Engineer: The target is a GST C-terminal domain-containing protein from Schizophora, possibly just one domain of it.

Target sequence: MNREHLTGEYRDKVTRFKKVPALTDHNLQLSESVAMFRHLIRENIIPEHWYPRKNFGRSRIDEFLEWRQRNLGLASTDYFQQKWLVPYLQKRQPNENAVNMAEKQLNHTLNEFEQLFLHSKGFMIGDNISYADLLAICEVDQPKHIGFNPFIHRPKLDRWYKMCLLEFPPSRN

Starting minibinder sequence: QDEEEEELEREFEEMFEEVEEEVEEAAEDSDNEDDIELVVNAWANLFTFVRIFYFLLMYIAKKRKEEEEKR

The two are predicted to dock like this:
């Protein structure tokens, strides 16, 4: 067996799942991070509200986890990749049409996120922060890191994001 | 006072820099789409699950500090 055959099979697997490979790896890591939170709750290291055992709380987190795969998570990653990461790696200018399409989808999904999952007060699942809030912050942060402003015309998102950050120590830099 | 928080921030910055270095080295050494997708996946993981872990550790450190200050 030679190296070209192994490389060919690897390339075929990546090509076959080029839309899915990031989602597949992402889903495995999502499951592992959820298991980590459940473990820490069982050990009384973090409170149960991070991933509640009650059916309604868990169901609401799971609803977000399923929705974000094709919505907030995908749009945030795609915008980041089209606007900055892929052009940076290829030493090229961004494709303006691709960036514009990614930005439109990102704005659309942020509007949906605000409407479907955020409230006039509190966190996504109730009065306490949960795994869903933390994942959502991280996904909003990705386009924000390269200059996208997610808060324009989204006052519930702005209030919620700031509330979430108060649960953690302030950044030193 | 906040030595645990400083150490956690430094550890996260080191992990972030290590991923950036691996991403840049892969980009410089590669001319194919398969390597770019691996690099893209590494960045996506950095912004999602590495950051979730970082926030979780910072939350735990904050809660420990608050408990010590109550003594």
């Amino acid at each position: 067996m030679n190296r070209e055959h192994l490389t060919g099979e690897y390339r075929d697997k990546v090509t076959r799942f080029k839309k899915v490979p990031a989602l597949t790896d992402h889903n495995l890591q999502l499951s592992e991070s959820v298991a980590m939170f459940r473990h820490l709750i069982r050990e009384n290291i973090i409170p149960e509200h991070w991933y509640p055992r009650k059916n309604f709380g868990r169901s609401r987190i799971d609803e977000f986890l399923e929705w974000r795969q094709r919505n907030l998570g995908l749009a945030s990653t795609d915008y980041f990749q089209q606007k900055w990461l892929v052009p940076y790696l290829q030493k090229r200018q961004p494709n303006e049409n691709a960036v514009n399409m990614a930005e439109k989808q990102l704005n659309h999904t942020l509007n949906e996120f605000e409407q479907l999952f955020l409230h006039s007060k509190g966190f996504m699942i109730g009065d306490n922060i949960s795994y869903a809030d933390l994942l959502a912050i991280c996904e909003v942060d990705q386009p924000k890191h390269i200059g996208f402003n997610p808060f324009i015309h989204r006052p519930k998102l702005d209030r919620w994001y700031k509330m979430c950050l108060l649960e953690f120590p302030p950044s030193r830099n | 006072q906040d030595e645990e928080e400083e150490e956690l921030e430094r550890e996260f910055e080191e992990m972030f820099e290590e991923v950036e270095e691996e991403v840049e080295e892969a980009a410089e050494d590669s001319d194919n789409e398969d390597d770019i997708e691996l690099v893209v996946n590494a960045w996506a993981n950095l912004f999602t699950f590495v950051r979730i872990f970082y926030f979780l550790l910072m939350y735990i450190a904050k809660k420990r500090k608050e408990e010590e200050e109550k003594r």

Analyst: Every structure and binding effect discussed here is predicted rather than measured.

Engineer: How does the variant with E9A, I36L and M58G stack up against the starting design, our reference?

Analyst: Roughly level in predicted binding, so the reference stays. On the binder's first helix, Ala9 gives up a salt bridge to target Arg172. On its second, Gly58 loses most of the packing against target Pro169, while Leu36 sits closer to target Gln90. The pose shifts, and gains may offset losses.

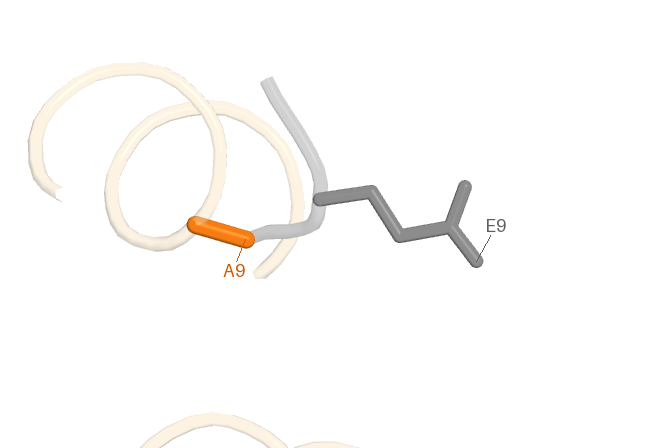
E9A, with the old binder laid onto the new pose, old side chain gray and new orange; target residues, blue in close-ups, are too distant to appear. These views use one predicted model apiece and draw its polar contacts as dashes; the text follows the consensus of the predictions, so the two can differ.

Engineer: Is F55W with K62Q an upgrade or a downgrade?

Analyst: A predicted downgrade, so neither is kept. In the binder's second helix, Trp55 still meets target Leu134 and Phe168 but trades Cys138 for Leu165. Gln62 loses the lysine's hydrogen bond to the backbone of target Leu166 and its packing against Phe168. Either replacement could be responsible.

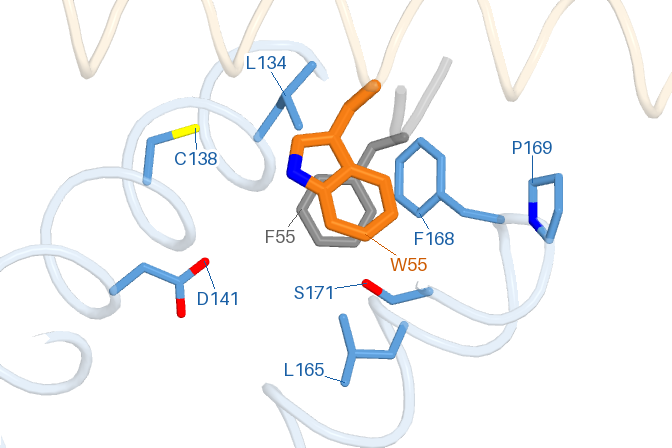
F55W near target Leu134, Cys138, Leu165 and Phe168.

Engineer: What would you expect from I36F and F47R, both in the second helix?

Analyst: Expect stronger binding, probably; this variant becomes the reference. Binder Ile36 only grazed target Gln90, whereas Phe36 rests against Val86, Leu89 and Gln90, a largely greasy patch suited to an aromatic ring. Binder Arg47 has no steady partner, although the phenylalanine touched target Phe80, Gln142 and His145. Phe36 looks the likelier contributor, but the pose shifts and neither replacement is isolated.

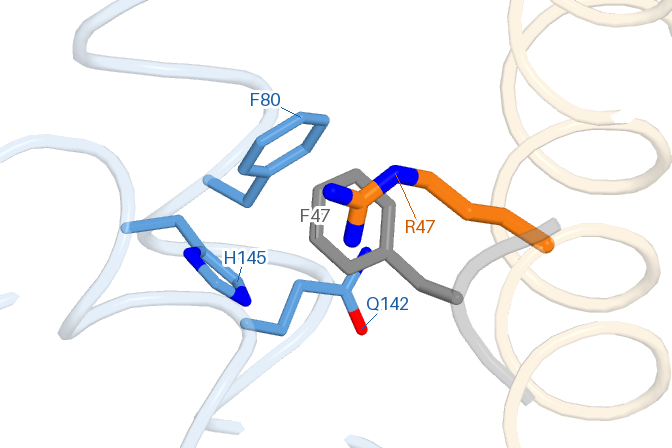
F47R beside target Phe80, Gln142 and His145.

Engineer: Is the variant with V40A and F53M worse than the reference?

Analyst: No, it is predicted to be about equivalent, and the reference stands. In the binder's second helix, Ala40 loosens the valine's contact with target Gln81, Leu85 and Val86. Met53 holds on to target Tyr10 and Ser33 but loses Met36. New salt bridges from binder Glu14 and Glu18 to target Arg11 may compensate.

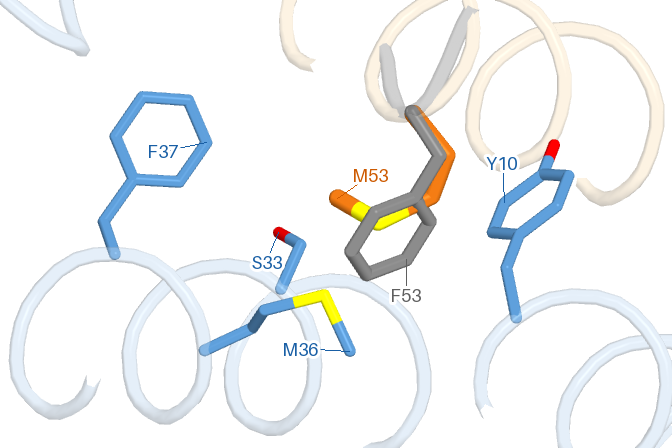
F53M among target Tyr10, Ser33, Met36 and Phe37.

Engineer: How do R47Q, L56A and I60D together stack up?

Analyst: Far behind in the prediction, and they are dropped. In the binder's second helix, Ala56 touches target Trp50 but abandons Phe37, Leu40 and Ile46. Asp60 exchanges packing on target Ile45 and Ile46 for contact with Pro47 and hydrogen bonds to His49 and Trp50. Binder Gln47, like the arginine, finds no steady partner. The pose moves, and polar bonds seem a poor substitute for the lost hydrophobic packing.

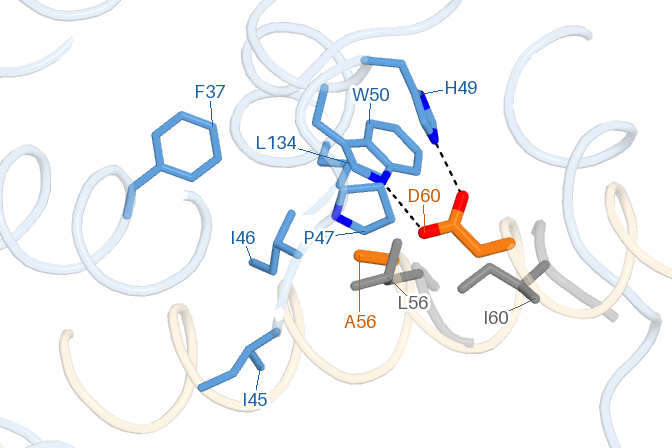
I60D and L56A near target Phe37, Ile45, Ile46, His49 and Trp50.

Engineer: Upgrade or downgrade for E6A, N41I and F53I?

Analyst: Neither; a predicted sideways move that leaves the reference unchanged. Position 6, in the binder's first helix, only brushes target Arg172 either way. In the second, Ile41 forfeits a hydrogen bond to target Gln81, and Ile53 keeps target Tyr10 and Met36 while losing Ser33. Together with the methionine result, this suggests that position 53 accepts several hydrophobic shapes.

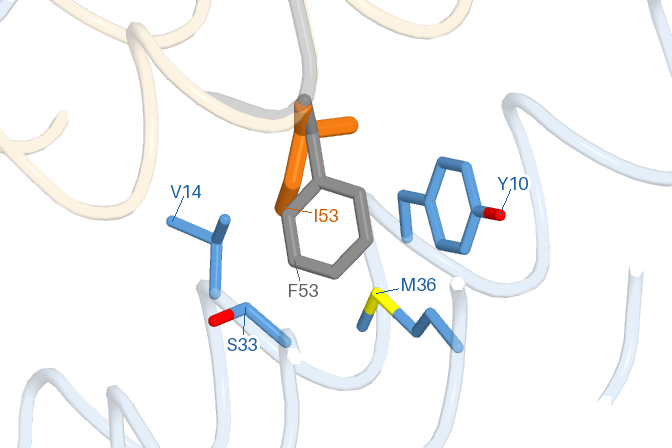
F53I with target Tyr10, Val14, Ser33 and Met36.

Engineer: What would you expect if V40L and L57I were applied?

Analyst: Expect much weaker binding, likely, so the reference stays. Both lie in the binder's second helix. Leu40 retains target Leu85 and Val86 but loses Gln81, while Ile57 loses the leucine's contacts with target Leu6 and Thr7. As the pose shifts, the binder's first helix also lets go of target Arg3. Since alanine was tolerated at 40, leucine may be too bulky there, though Ile57 could equally be the cause.

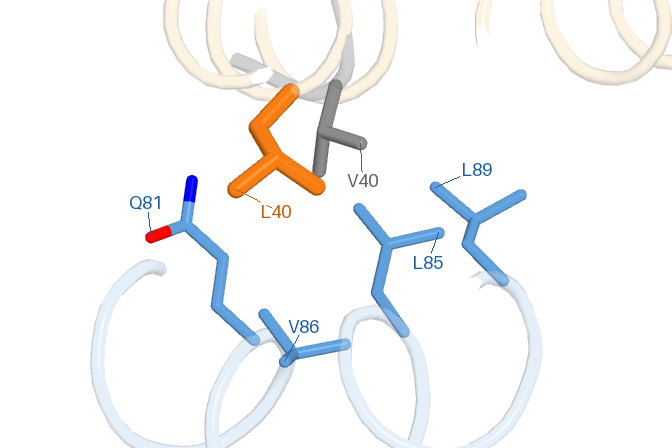
V40L facing target Gln81, Leu85, Val86 and Leu89.

Engineer: Is the L38F and Y54Q variant worse at binding?

Analyst: Yes, it is predicted to be worse, and is set aside. In the binder's second helix, Phe38 adds target Phe17 and Lys18 to the leucine's contact with Thr24, while Gln54 loses a faint touch on target Ser171. Those local changes don't explain the decline. The shifted pose might, since it costs the first helix its packing on target Arg3 and Pro169.

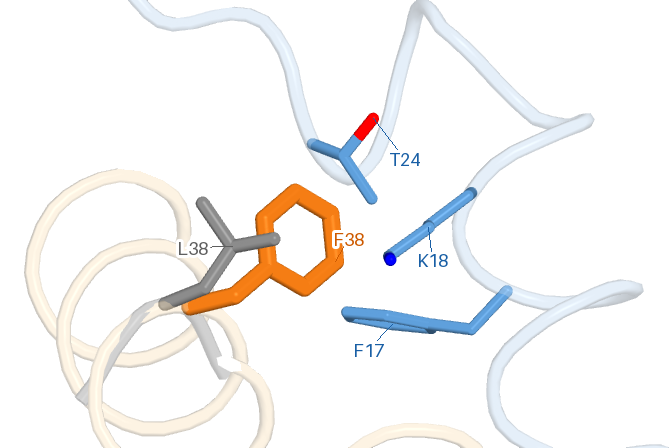
L38F near target Phe17, Lys18 and Thr24.

Engineer: How does the combination of E18I, A44D and R47Y compare with the reference?

Analyst: Behind it in predicted binding, so it isn't kept. On the binder's second helix, Asp44 hydrogen-bonds to target Gln81 and Gln142, where alanine made little contact, and Tyr47 gains target Gln142 and a hydrogen bond to His145. On the first, Ile18 swaps a salt bridge with target Lys18 for packing against Arg11, and the altered pose breaks binder Glu4's bridge to target Arg3. The new bonds may not repay those losses and the cost of shedding water from an aspartate.

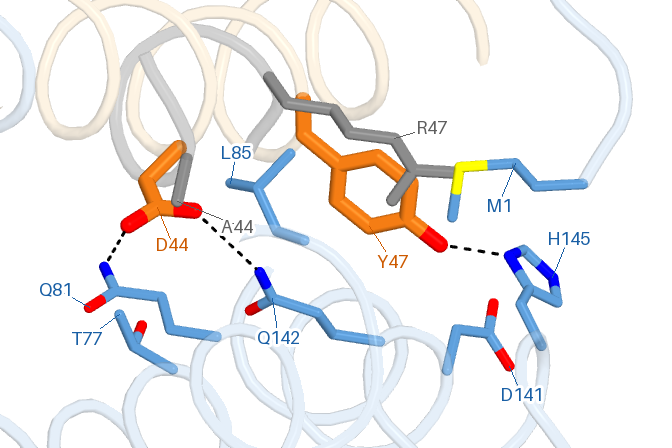
A44D and R47Y near target Thr77, Gln81, Gln142 and His145.

Engineer: Is T48I with F55R an upgrade or a downgrade?

Analyst: A predicted upgrade, and it becomes the reference. In the binder's second helix, Ile48 presses against target Glu139 and Gln142, where threonine made only glancing contacts. Arg55 gives up target Ile137 and Cys138, but keeps Leu134 and Phe168 and forms a salt bridge with Asp141. Arginine plausibly suits this spot because its long stem covers hydrophobic surface while its tip reaches the acid. The two replacements' shares can't be separated.

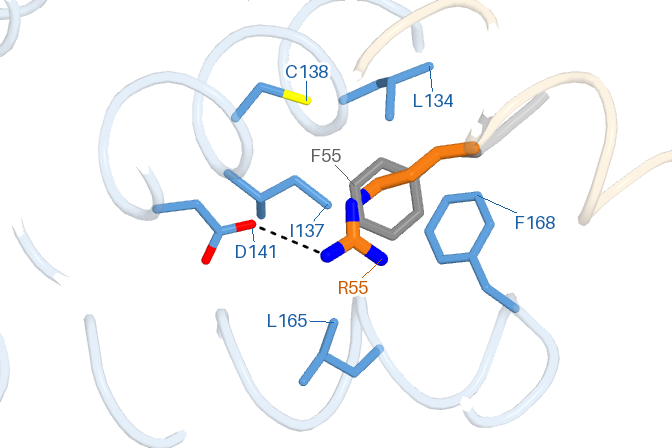
F55R with target Leu134, Asp141 and Phe168.

Engineer: What would you expect from A27I together with Y59K?

Analyst: Expect far weaker binding, likely, and the reference stays. The predicted placement is too uncertain to describe new contacts. In the reference, first-helix Ala27 sits against target Leu89, and second-helix Tyr59 lies against target Ile46, Pro47, Trp50 and Phe168, hydrogen-bonding to Trp50. Lysine may serve that hydrophobic pocket poorly, or isoleucine may crowd Leu89.

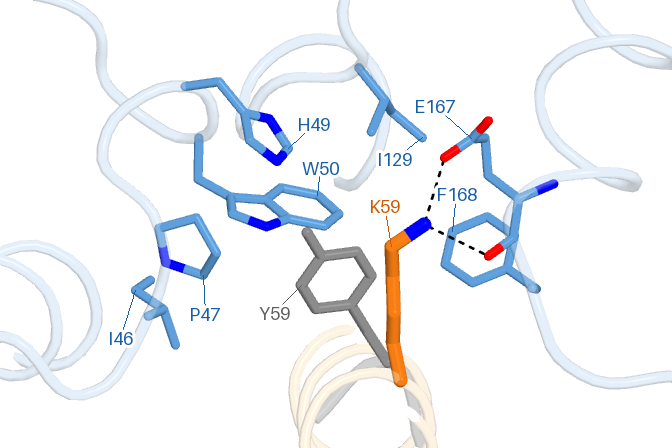
Y59K with target Ile46, Pro47, Trp50 and Phe168.

Engineer: Is the variant carrying E11R, E18N and F36V worse than the reference?

Analyst: Yes, far worse by prediction, so it is discarded. The binder's first helix loses its salt bridges from Glu11 to target Arg11 and from Glu18 to target Lys18; the new arginine hydrogen-bonds to target His39 instead. Binder Val36 no longer reaches target Val86, Leu89 or Gln90, and the pose shifts. Poorer charge matching and lost packing could both contribute.

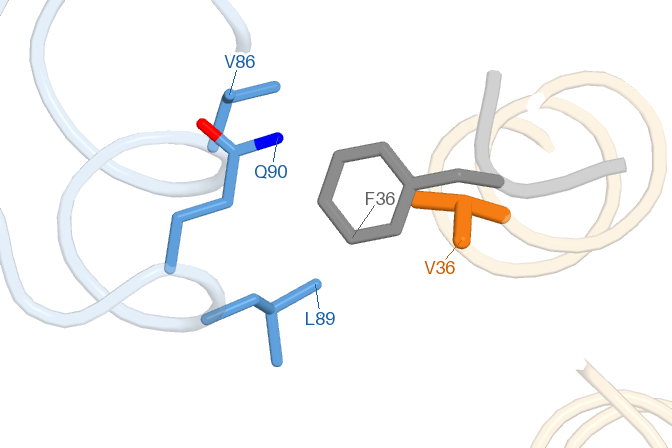
F36V opposite target Val86, Leu89 and Gln90.

Engineer: How do F49Y, R51K and I52Y stack up?

Analyst: Far behind in predicted binding, and none is retained. In the binder's second helix, Tyr49 keeps target Leu30 but loses Gln29, and Lys51 gains hydrogen bonds to target Ser171 and the Asn173 backbone. Tyr52 adds target Met36, Phe37 and Tyr131 to the isoleucine's Leu134, Leu135 and Cys138. However, the binder repositions, losing its salt bridges to target Arg11 and Lys18. The larger ring may wedge it out of place.

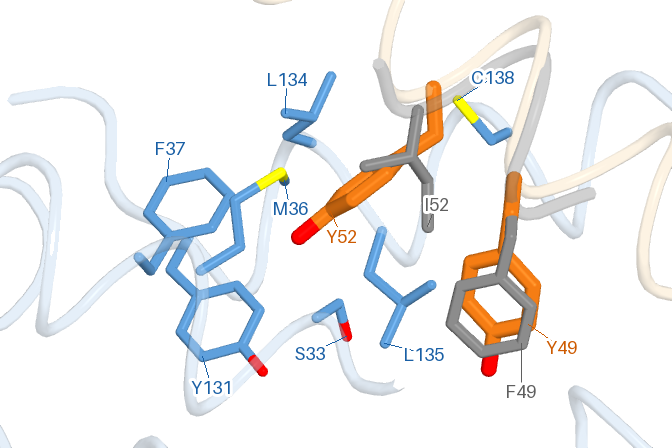
I52Y and F49Y near target Met36, Phe37, Tyr131, Leu134 and Leu135.

Engineer: Upgrade or downgrade with E9Y and K62D?

Analyst: A predicted downgrade, so the reference holds. Position 9 in the binder's first helix has only marginal contact before and after. Binder Asp62 keeps target Pro169 but loses Phe168 and the hydrogen bond to the Leu166 backbone. Glutamine lost the same contacts, which suggests that lysine's reach and terminal amine matter, though neither replacement came alone.

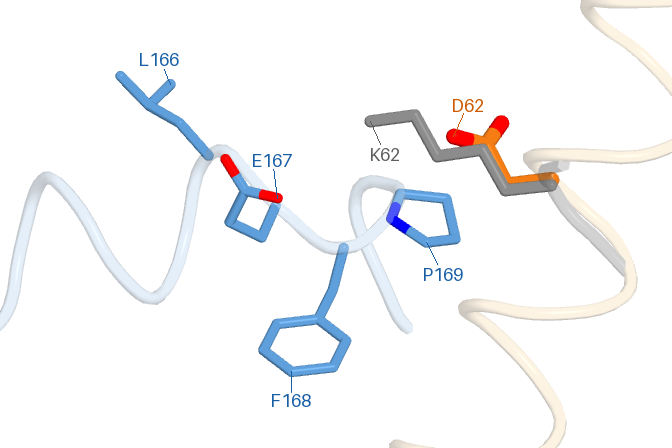
K62D beside target Leu166, Glu167, Phe168 and Pro169.

Engineer: What would you expect from F36A and R64L?

Analyst: Expect much weaker binding, probably; the reference is unchanged. Near the binder's C-terminus, Leu64 settles against target Glu9, Tyr10 and Lys13 in a shifted pose, where arginine had only skimmed Arg3, Glu4 and Thr7. Binder Ala36 loses target Val86, Leu89 and Gln90, as valine did. That again points toward the value of a large side chain there.

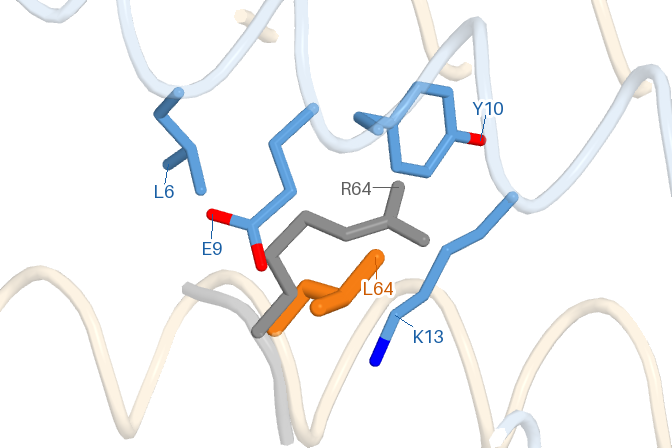
R64L near target Leu6, Glu9, Tyr10 and Lys13, with the old binder laid onto the new pose.

Engineer: Is the L46E and M58L variant worse at binding?

Analyst: Yes, it is predicted to be far worse, and is dropped. In the binder's second helix, Leu46 nestled against target Phe17, Lys18 and Leu23, but glutamate just grazes Gln29. Leu58 loosens the contact with target Pro169. An earlier variant with glycine at 58 stayed level, so I suspect the charge placed at a mostly hydrophobic site.

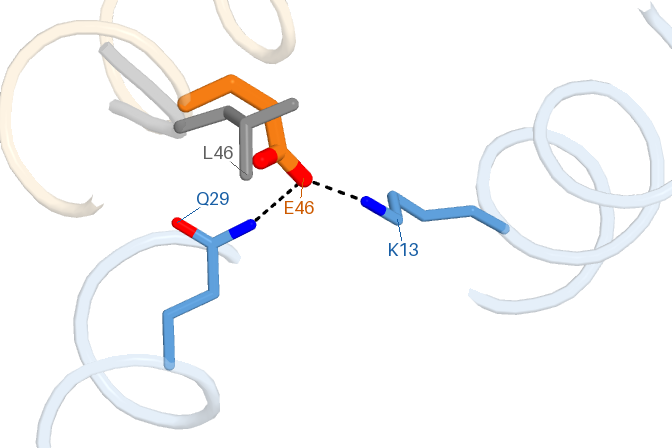
L46E near target Lys13 and Gln29, with the old binder laid onto the new pose.

Engineer: How does F36N with I60Y compare?

Analyst: Far behind the reference in predicted binding, so neither stays. Binder Asn36 loses the whole patch of target Val86, Leu89 and Gln90. Binder Tyr60 keeps target Ile46, trades Ile45 for Pro47 and hydrogen-bonds to Trp50. Every variant removing Phe36 has fallen sharply, so that loss may suffice, though both tyrosine and aspartate at 60 also accompany steep declines.

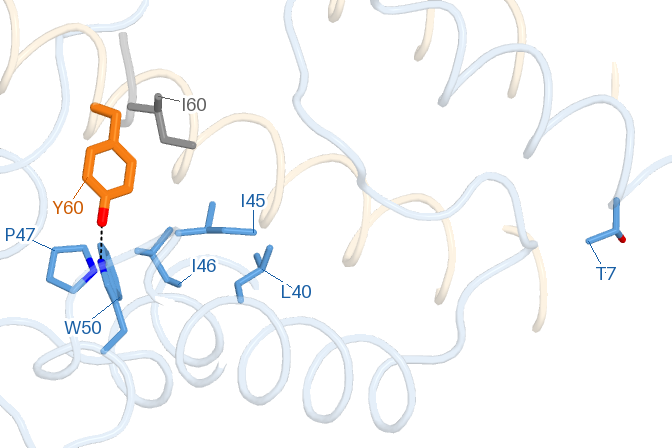
I60Y near target Ile45, Ile46, Pro47 and Trp50.

Engineer: Are W43Y, F49M and Y59W together an upgrade or a downgrade?

Analyst: A predicted upgrade, and all are carried forward. In the binder's second helix, Tyr43 keeps target Phe80 and Leu85 but loses Trp84, and flexible Met49 adds target His26 to Gln29 and Leu30. Trp59 retains target Pro47, Trp50 and Phe168, swaps Ile46 for His49 and Glu167, and hydrogen-bonds to Glu167 instead of Trp50. Its broader ring plausibly covers the pocket better, but the credit belongs to the set.

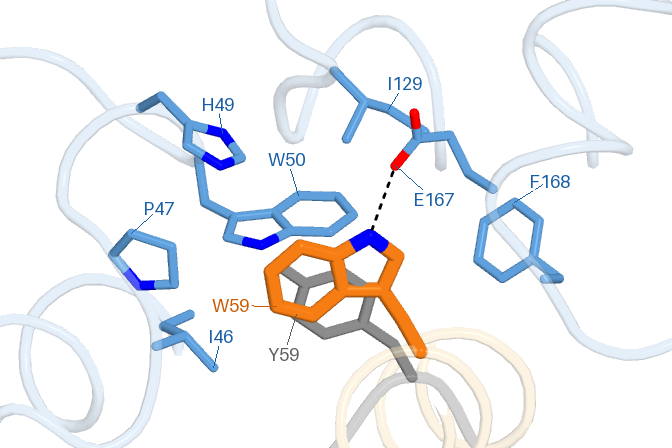
Y59W among target Pro47, His49, Trp50, Glu167 and Phe168.

Engineer: Which design comes out best overall?

Analyst: The one just reached, carrying I36F, W43Y, F47R, T48I, F49M, F55R and Y59W. It is predicted to bind far better than the start, with a confidently modelled interface.

Final sequence: QDEEEEELEREFEEMFEEVEEEVEEAAEDSDNEDDFELVVNAYANLRIMVRIFYRLLMWIAKKRKEEEEKR

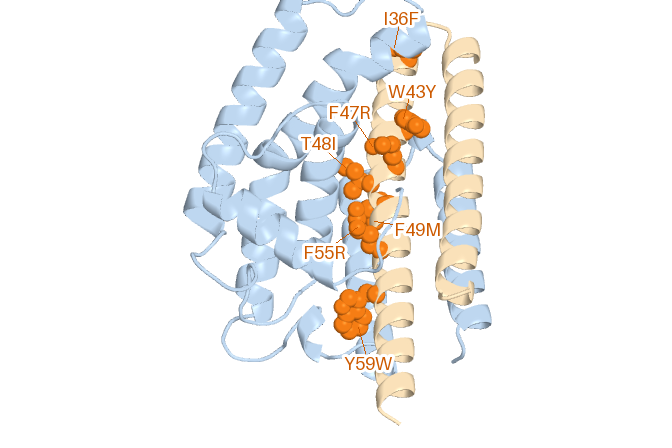
The whole final complex, target pale blue and binder pale orange, with side chains that differ from the start as orange spheres.

Engineer: What does this target want from a binder?

Analyst: The predictions favor a mostly hydrophobic second helix with aromatic anchors: binder Phe36 against target Val86 and Leu89, and Trp59 against target Pro47, Trp50 and Phe168. They favor aliphatic side chains at binder positions 46, 48, 52, 56 and 60, a small one at 40, and leucine at 57. Binder Tyr43 covers target Phe80 and Leu85, Met49 covers target His26 and Leu30, and position 53 accepts varied hydrophobic residues.

The favored charges are binder Arg55 pairing with target Asp141, binder Lys62 reaching the target's Leu166 backbone, and first-helix glutamates facing target Arg3, Lys18 and Arg172. Binder Arg47 also stays, and in the final model it meets target Phe80 and Gln142.

The predictions discourage small or polar residues at binder position 36, charges at 46, 59 or 60, extra bulk at 40 or 52, and replacing Lys62. These preferences are inferred from replacements made in groups, and added local contacts often fail to help when the pose shifts and loses others.